Scientist: A methionine sits in a loop just ahead of a strand in our target, an ABM domain-containing protein, at a site that also takes in helical surface.

The target sequence is: MIIIHAHLQVKPDQEQAFLEATKVLIPATRNEEGNISYDLAKSTEREHHYTMIELWKDEAATASHNASAHFQAFVQQAAAFMAAPMNVEVFAGEAVKH

The starting nanobody binder is: EVQLVESGGGLVQAGGSLRLSCAASGFTFSFSDFGWYRQAPGKQRVVVASIAYWGTTDYPDSVKGRFTISRDNAKNTVYLQMNSLKPEDTAVYYCAKLSNYDHKADHWGQGTQVTVSS

The predicted pose of the binder on its target:
Amino acid sequence: MIIIHAHLQVKPDQEQAFLEATKVLIPATRNEEGNISYDLAKSTEREHHYTMIELWKDEAATASHNASAHFQAFVQQAAAFMAAPMNVEVFAGEAVKH
Amino acid sequence: EVQLVESGGGLVQAGGSLRLSCAASGFTFSFSDFGWYRQAPGKQRVVVASIAYWGTTDYPDSVKGRFTISRDNAKNTVYLQMNSLKPEDTAVYYCAKLSNYDHKADHWGQGTQVTVSS
């Protein structure tokens, strides 16, 4: 299982556009074969800071996601709404109780 | 241990092409970001291409349209295709692994010399 935390710092004046773009991205990503979960979280302490919390079956599933039309469309828009480069943490592991 | 080994440098005439390779080991290649940098004599090392692990590339205007960074995750290798080379492209070229936190180079190869003759 691949675990991804993608940290997103959004320009204040682009935050609504960012949220609208994620409304397209999230459902399309959840329909991918290898996606286990895909959740956008907002920081309670850091204004305009979000984390996409992602669980994928394997590395091949992440490669398919990166090549997908919905992810590529999102990435093309990201230059307009991001205040800083995306910070991405990647882990490999399994659920403890499963 | 992180290791990056560049190859493919050499002497080429202006207008020519070279392809540089960077063999990587000691870390998970498929989730790493990479850059190619160059350092001309007496100058600072500067970025000429970058690639995110999800595939997005970036280039300074000085090389855009002439240089292409790519990656082959199956071979743990990063490439730099350099076309329409100019004498001002003469430099030592370095492969770098970029930090996921600030996108700055945190590990470097030893470099490969590229010399473009007029």
């Amino acid at each position: 299982m691949i675990i991804i935390h993608a940290h997103l710092q959004v320009k204040p004046d682009q935050e609504q556009a960012f949220l609208e773009a994620t409304k397209v991205l999230i459902p399309a990503t959840r329909n991918e074969e290898g996606n286990i979960s895909y959740d956008l979280a907002k920081s309670t302490e850091r204004e305009h800071h979000y984390t996409m919390i992602e669980l994928w079956k394997d590395e091949a599933a992440t490669a398919s996601h990166n090549a997908s039309a919905h992810f590529q469309a999102f990435v093309q828009q990201a230059a307009a709404f991001m205040a800083a480069p995306m910070n991405v943490e990647v882990f490999a592991g399994e659920a403890v109780k499963h | 241990e992180v290791q990056l080994v560049e190859s493919g440098g050499g002497l080429v005439q202006a207008g020519g092409s070279l392809r540089l390779s960077c063999a990587a080991s000691g870390f998970t290649f498929s989730f790493s970001d990479f850059g190619w940098y160059r350092q001309a004599p007496g100058k600072q090392r500067v970025v000429v291409a970058s690639i995110a692990y999800w595939g997005t590339t970036d280039y300074p205007d000085s090389v855009k349209g002439r240089f292409t960074i790519s990656r082959d995750n199956a071979k743990n290798t990063v490439y730099l295709q350099m076309n329409s080379l100019k004498p001002e492209d003469t430099a030592v070229y370095y492969c770098a692994k970029l930090s996921n936190y600030d996108h700055k180079a945190d590990h470097w190869g030893q470099g490969t010399q590229v010399t473009v003759s007029s």

Colleague: That methionine is the target's Met86, numbering each chain sequentially rather than by an antibody scheme. All structures and outcomes here are computed, not measured.

Scientist: Take the binder mutant Tyr53→Phe/Thr56→Val, in CDR2. Tyr53 rests against the target's Val88, and Thr56 against its Val75. What happens?

Colleague: Predicted affinity is essentially unchanged, so the starting design remains our reference, the best so far. Phe53 meets target Val88 and Val90, and Val56 stays on Val75. Both lost hydroxyls seem dispensable in this setting.

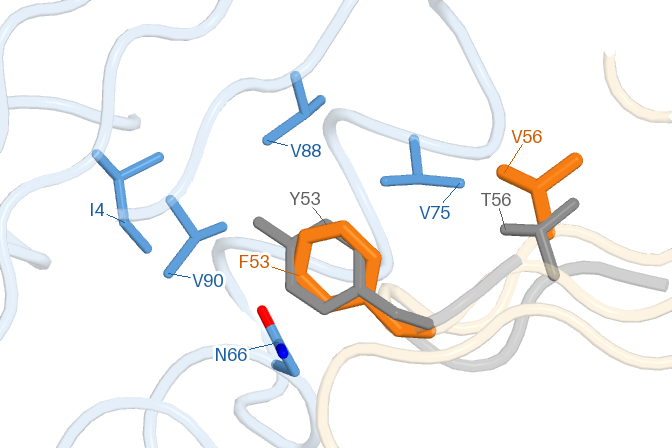
Tyr53→Phe/Thr56→Val near target Val75, Val88 and Val90, with old side chains gray, new ones orange and target residues blue. The close-ups each come from a single predicted structure, whose polar contacts are dashed; some don't hold up in repeat predictions, and the text doesn't count them.

Scientist: What about Phe31→Leu/Asp33→Ser/Asp58→Glu? Phe31, in CDR1, touches target Ile2, Glu59, Thr62 and Val90, while neither aspartate has a lasting contact.

Colleague: Predicted affinity rises sharply, and this mutant becomes the reference. Leu31 keeps Ile2 and Thr62, while Ser33 and Glu58 find no steady partner. Elsewhere, binder Thr28 reaches target Glu59, Tyr53 takes over target Asn66 from Trp54, and Trp54 gains a backbone hydrogen bond with target Gln72. The smaller leucine may let the loops settle differently, though this mutant alone cannot apportion credit.

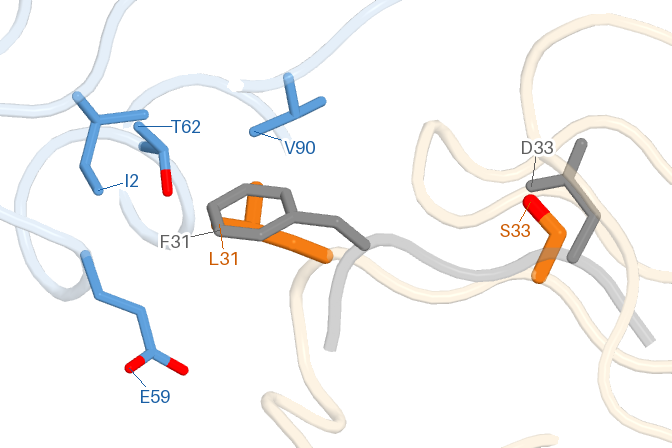
Phe31→Leu/Asp33→Ser with target Ile2, Glu59, Thr62 and Val90.

Scientist: In Trp54→Ile/Asn100→Val, the old tryptophan lies against target Phe71, Met86 and Val88, besides bonding to Gln72. Asn100, in CDR3, touches Val88 and pairs with its backbone.

Colleague: The calculation strongly disfavors the pair and cannot place the binder reliably. Isoleucine probably cannot span the hydrophobic patch that the indole covers, but Val100 could also be responsible.

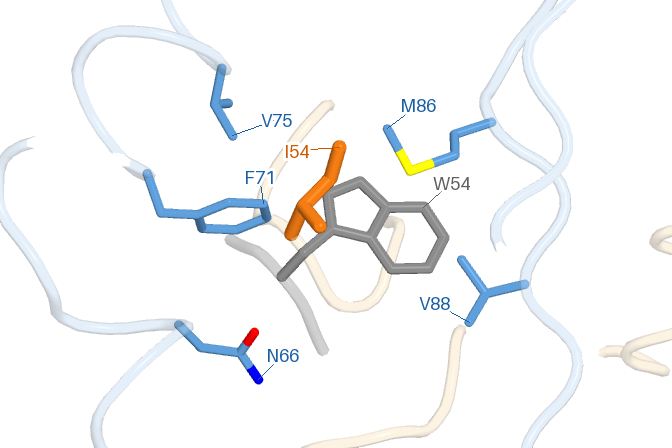
Trp54→Ile beside target Phe71, Val75, Met86 and Val88.

Scientist: And Leu31→Tyr/Tyr101→Glu? Leu31 contacts target Ile2 and Thr62. Tyr101 lies along target Asn87 and Glu89, with backbone hydrogen bonds to Asn87 and Val88.

Colleague: Predicted affinity falls. Tyr31 hydrogen-bonds to Thr62 and touches target Glu59 and Val90, but leaves Ile2. Glu101 retains only the Asn87 bond, and binder Thr28, Tyr53 and Asn100 each lose some packing. A ring at 31 may displace the loops, and a carboxylate near Glu89 may be repelled.

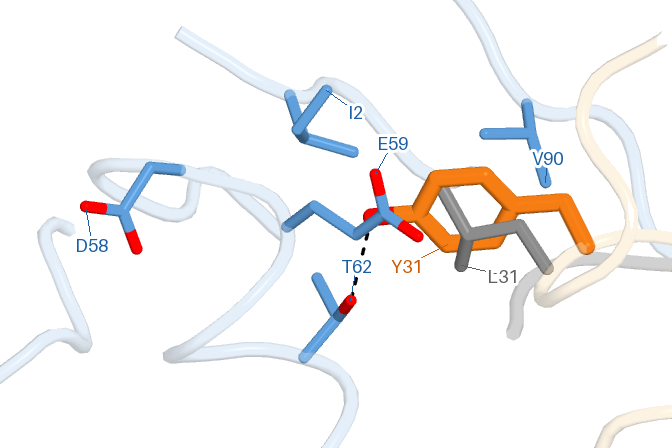
Leu31→Tyr among target Ile2, Glu59, Thr62 and Val90.

Scientist: How does Tyr53→Gln/His103→Tyr fare? Tyr53 sits against target Asn66, Val88 and Val90. His103 touches target Pro85 and hydrogen-bonds to the Met86 backbone.

Colleague: It is heavily disfavored by the calculation, with no dependable binding arrangement. Glutamine gives up a flat ring against the valines, and tyrosine is unlikely to reproduce histidine's bonding geometry. Either might account for it.

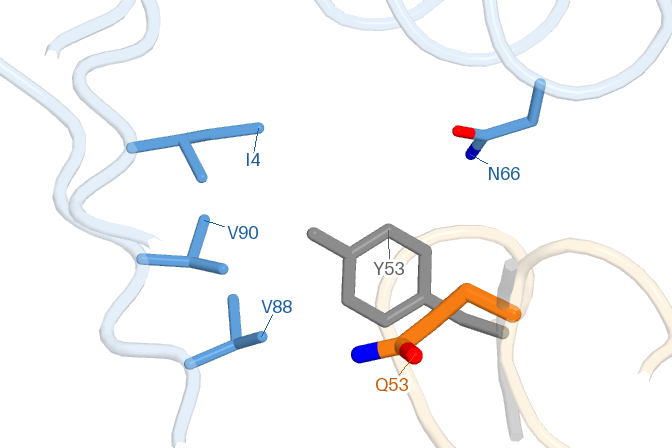
Tyr53→Gln, laid onto the earlier design's pose, with target Ile4, Asn66, Val88 and Val90.

Scientist: Suppose Tyr53→Asn comes alone, at that same contact with target Asn66, Val88 and Val90.

Colleague: Predicted affinity falls steeply, and the binder's placement is again uncertain. This time position 53 is responsible. A short polar amide is presumably a poor cover for the valines.

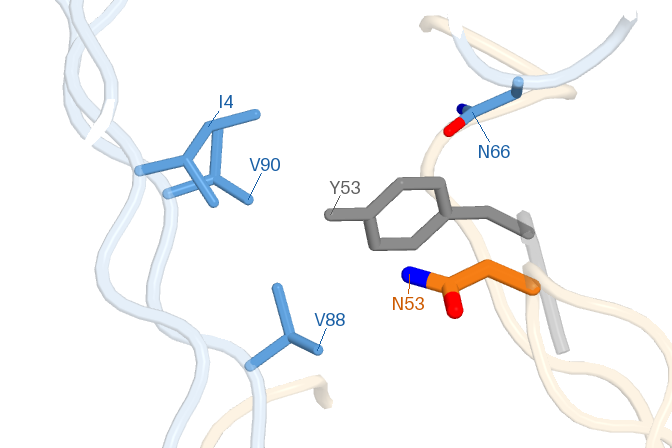
Tyr53→Asn near target Ile4, Asn66, Val88 and Val90.

Scientist: And Tyr53→Trp, which offers those target residues a larger ring?

Colleague: That also brings a large fall in predicted affinity, with no trustworthy complex to inspect. Being aromatic is evidently not enough. The space probably suits a six-membered ring and cannot take an indole.

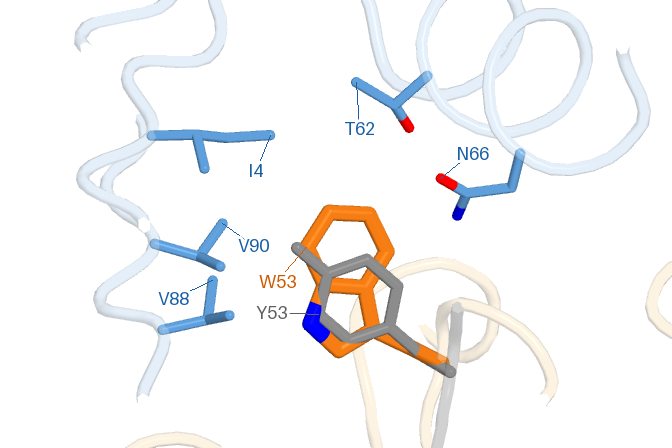
Tyr53→Trp with target Thr62, Asn66, Val88 and Val90.

Scientist: Consider Phe34→Met/Tyr101→Trp. Phe34 has no persistent target contact, while Tyr101 runs along the target strand from Asn87 to Glu89.

Colleague: Predicted affinity holds about level, so neither substitution is kept. Met34 finds no partner either. Trp101 touches target His7, Asn87 and Glu89 and keeps the backbone bond to Asn87, but not the one to Val88. Those changes may offset each other.

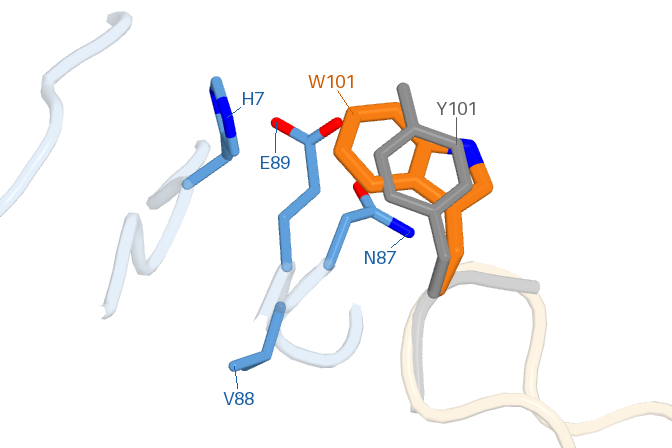
Tyr101→Trp beside target His7, Asn87, Val88 and Glu89.

Scientist: What does Ala52→Met do? That CDR2 alanine makes no steady contact with the target.

Colleague: Predicted affinity rises, and Met52 joins the reference. It has no steady contact either, so the contacts do not explain the gain. It might support the loop carrying binder Tyr53 and Trp54, but that is conjecture.

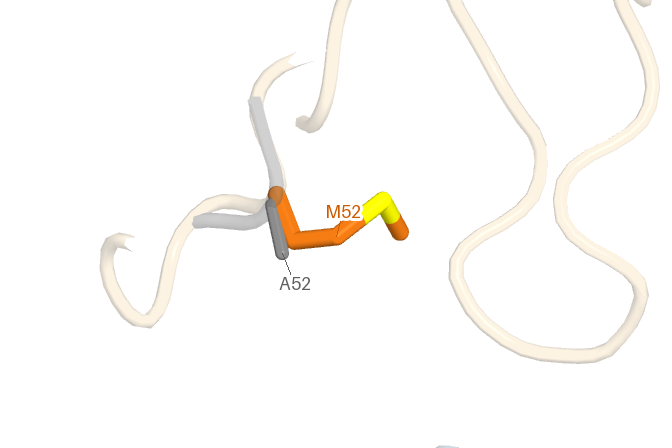
Ala52→Met, with no target residue close enough to be drawn.

Scientist: In this reference, Leu31 touches target Ile2, Glu59 and Val90. What if Leu31→Phe restores the starting residue?

Colleague: The calculation strongly disfavors it, even though Phe31 touches all of those and target Thr62 too. This isolates leucine's advantage over phenylalanine in the present background. As with tyrosine, I infer that a rigid ring compromises the fit of the surrounding loops.

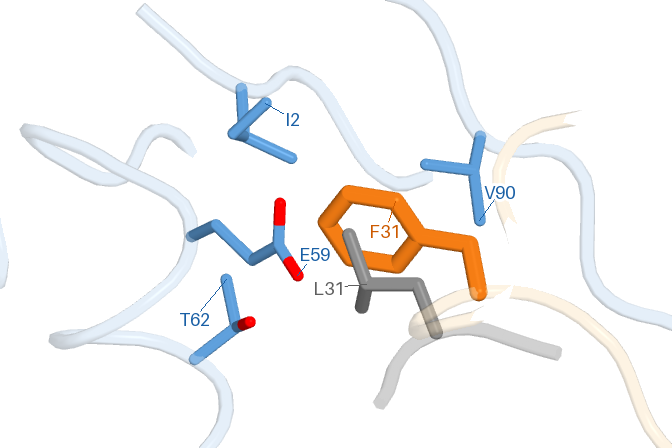
Leu31→Phe among target Ile2, Glu59, Thr62 and Val90.

Scientist: Next is Glu58→Asp/His103→Asn/Ala105→Pro. Of these binder residues, only His103 engages the target, through its hydrogen bond to the Met86 backbone.

Colleague: Predicted affinity falls a long way, and no reliable docking emerges. Asparagine may be too short to make that bond, or proline may distort CDR3. Neither effect can be separated from the change at 58.

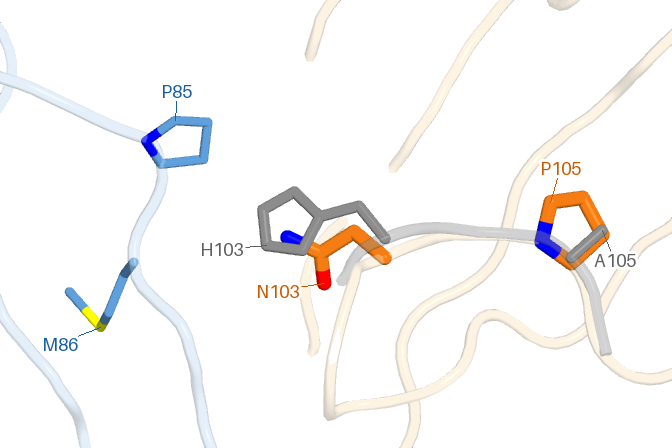
His103→Asn/Ala105→Pro with target Pro85 and Met86.

Scientist: What of Tyr53→His/Tyr101→Ile? Tyr53 still meets target Asn66, Val88 and Val90. Tyr101 now touches target His7 as well as Asn87 and Glu89, with its backbone bonds intact.

Colleague: This mutant is strongly disfavored by the calculation, and its contacts cannot be assigned with confidence. Histidine is smaller and more polar than the valines seem to prefer, and isoleucine lacks a broad face to lay along the strand. Both could contribute.

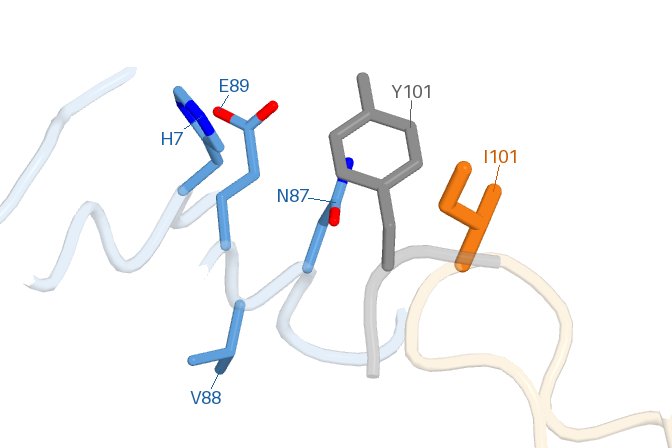
Tyr101→Ile near target His7, Asn87, Val88 and Glu89.

Scientist: Then take Leu31→Tyr/Tyr101→Arg, replacing the leucine on target Ile2, Glu59 and Val90, and that same strand-bound tyrosine.

Colleague: There is a fall in predicted affinity. Tyr31 again trades Ile2 for a hydrogen bond to target Thr62. Arg101 touches only target Asn87, without the backbone bonds. Binder Ser30 gains a hydrogen bond to Glu59, but Thr28 stops packing there and Tyr53 leaves target Asn66. Since both charges at 101 fare similarly, the shared Tyr31 or the missing ring at 101 seems a likelier cause than charge.

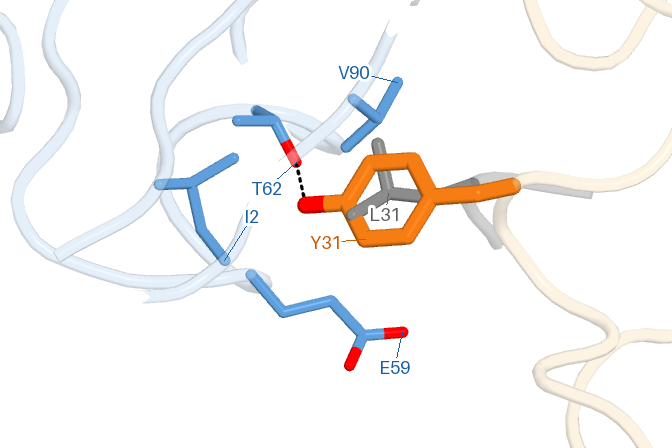
Leu31→Tyr beside target Ile2, Glu59, Thr62 and Val90.

Scientist: How about Thr28→Asn/His103→Met? Thr28 both touches and hydrogen-bonds to target Glu59, and His103 bonds to the target's Met86 backbone.

Colleague: Predicted affinity falls sharply, leaving no credible bound model. Methionine's side chain cannot donate a hydrogen bond, and asparagine may present its donor differently from threonine. Polar anchors may therefore be lost on both loops.

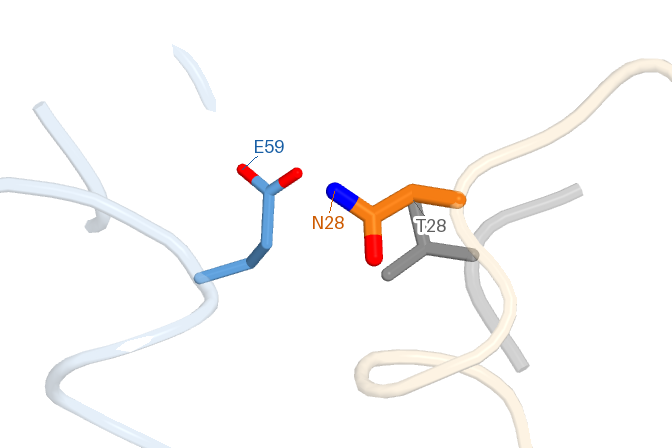
Thr28→Asn with target Glu59.

Scientist: And Tyr53→Phe/Ser99→Asn/Tyr101→Trp? Tyr53 covers target Asn66, Val88 and Val90, Tyr101 meets target His7 and the stretch from Asn87 to Glu89, and Ser99 has no regular partner.

Colleague: The calculation disfavors this by a wide margin and gives no convincing placement. Phe53 and Trp101 each appeared in a neutral mutant earlier, so Asn99, the combination or the changed background could be at fault. The contacts cannot settle it.

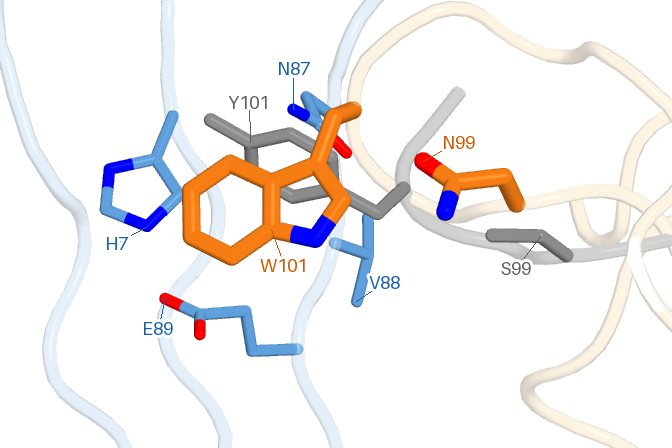
Tyr101→Trp/Ser99→Asn with target His7, Asn87, Val88 and Glu89.

Scientist: What happens with Tyr53→Phe/Asp106→Glu? Tyr53 has those same target neighbors, and Asp106, in CDR3, has no stable contact.

Colleague: Predicted affinity rises, making this the reference. Phe53 stays on target Val88 and Val90 and now meets Asn66 through a backbone hydrogen bond, while Glu106 has no steady partner. Dropping the hydroxyl while keeping the ring may suit the valines, although an indirect effect of Glu106 is also possible.

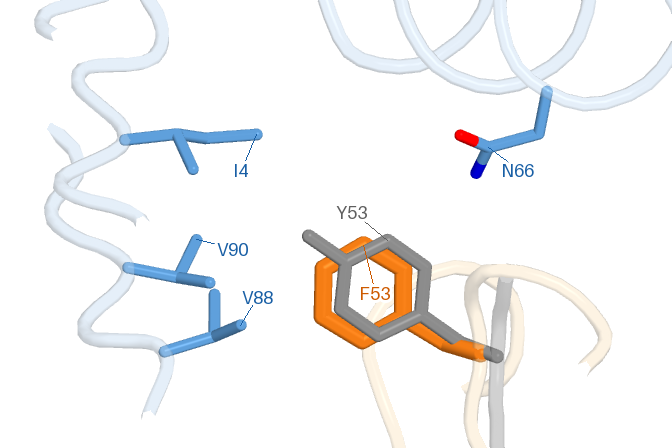
Tyr53→Phe near target Ile4, Asn66, Val88 and Val90.

Scientist: Which design comes out best overall?

Colleague: That one, with predicted affinity far above the start and a confidently modelled interface. It carries Phe31→Leu/Asp33→Ser/Ala52→Met/Tyr53→Phe/Asp58→Glu/Asp106→Glu.

Its sequence is: EVQLVESGGGLVQAGGSLRLSCAASGFTFSLSSFGWYRQAPGKQRVVVASIMFWGTTEYPDSVKGRFTISRDNAKNTVYLQMNSLKPEDTAVYYCAKLSNYDHKAEHWGQGTQVTVSS

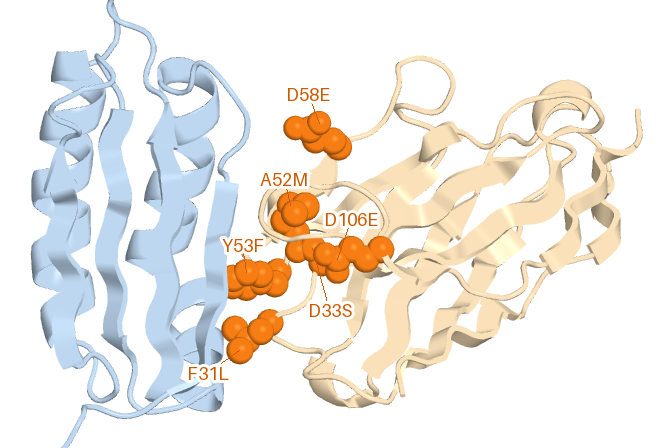
The whole final complex, target pale blue and binder pale orange, with side chains that differ from the start as orange spheres.

Scientist: So what does this target want from a binder?

Colleague: The predictions favor leucine over an aromatic ring at binder position 31, against target Ile2, Glu59, Thr62 and Val90. At 53 they favor phenylalanine or tyrosine over target Val88 and Val90, and disfavor both a short amide and a bulky indole. Single substitutions support those lessons, as they do methionine at 52, despite its lack of steady contact.

The rest comes from combined substitutions and is less certain. The favored designs keep binder Trp54 on the hydrophobic patch of target Phe71, Met86 and Val88. They pair the backbones of Asn100 and Tyr101 with target Val88, and keep hydrogen bonds from Thr28 to target Glu59 and from His103 to the Met86 backbone. The calculation argues against shrinking Trp54, replacing those hydrogen-bonding side chains, or exchanging the ring at 101 for a charged or branched aliphatic residue.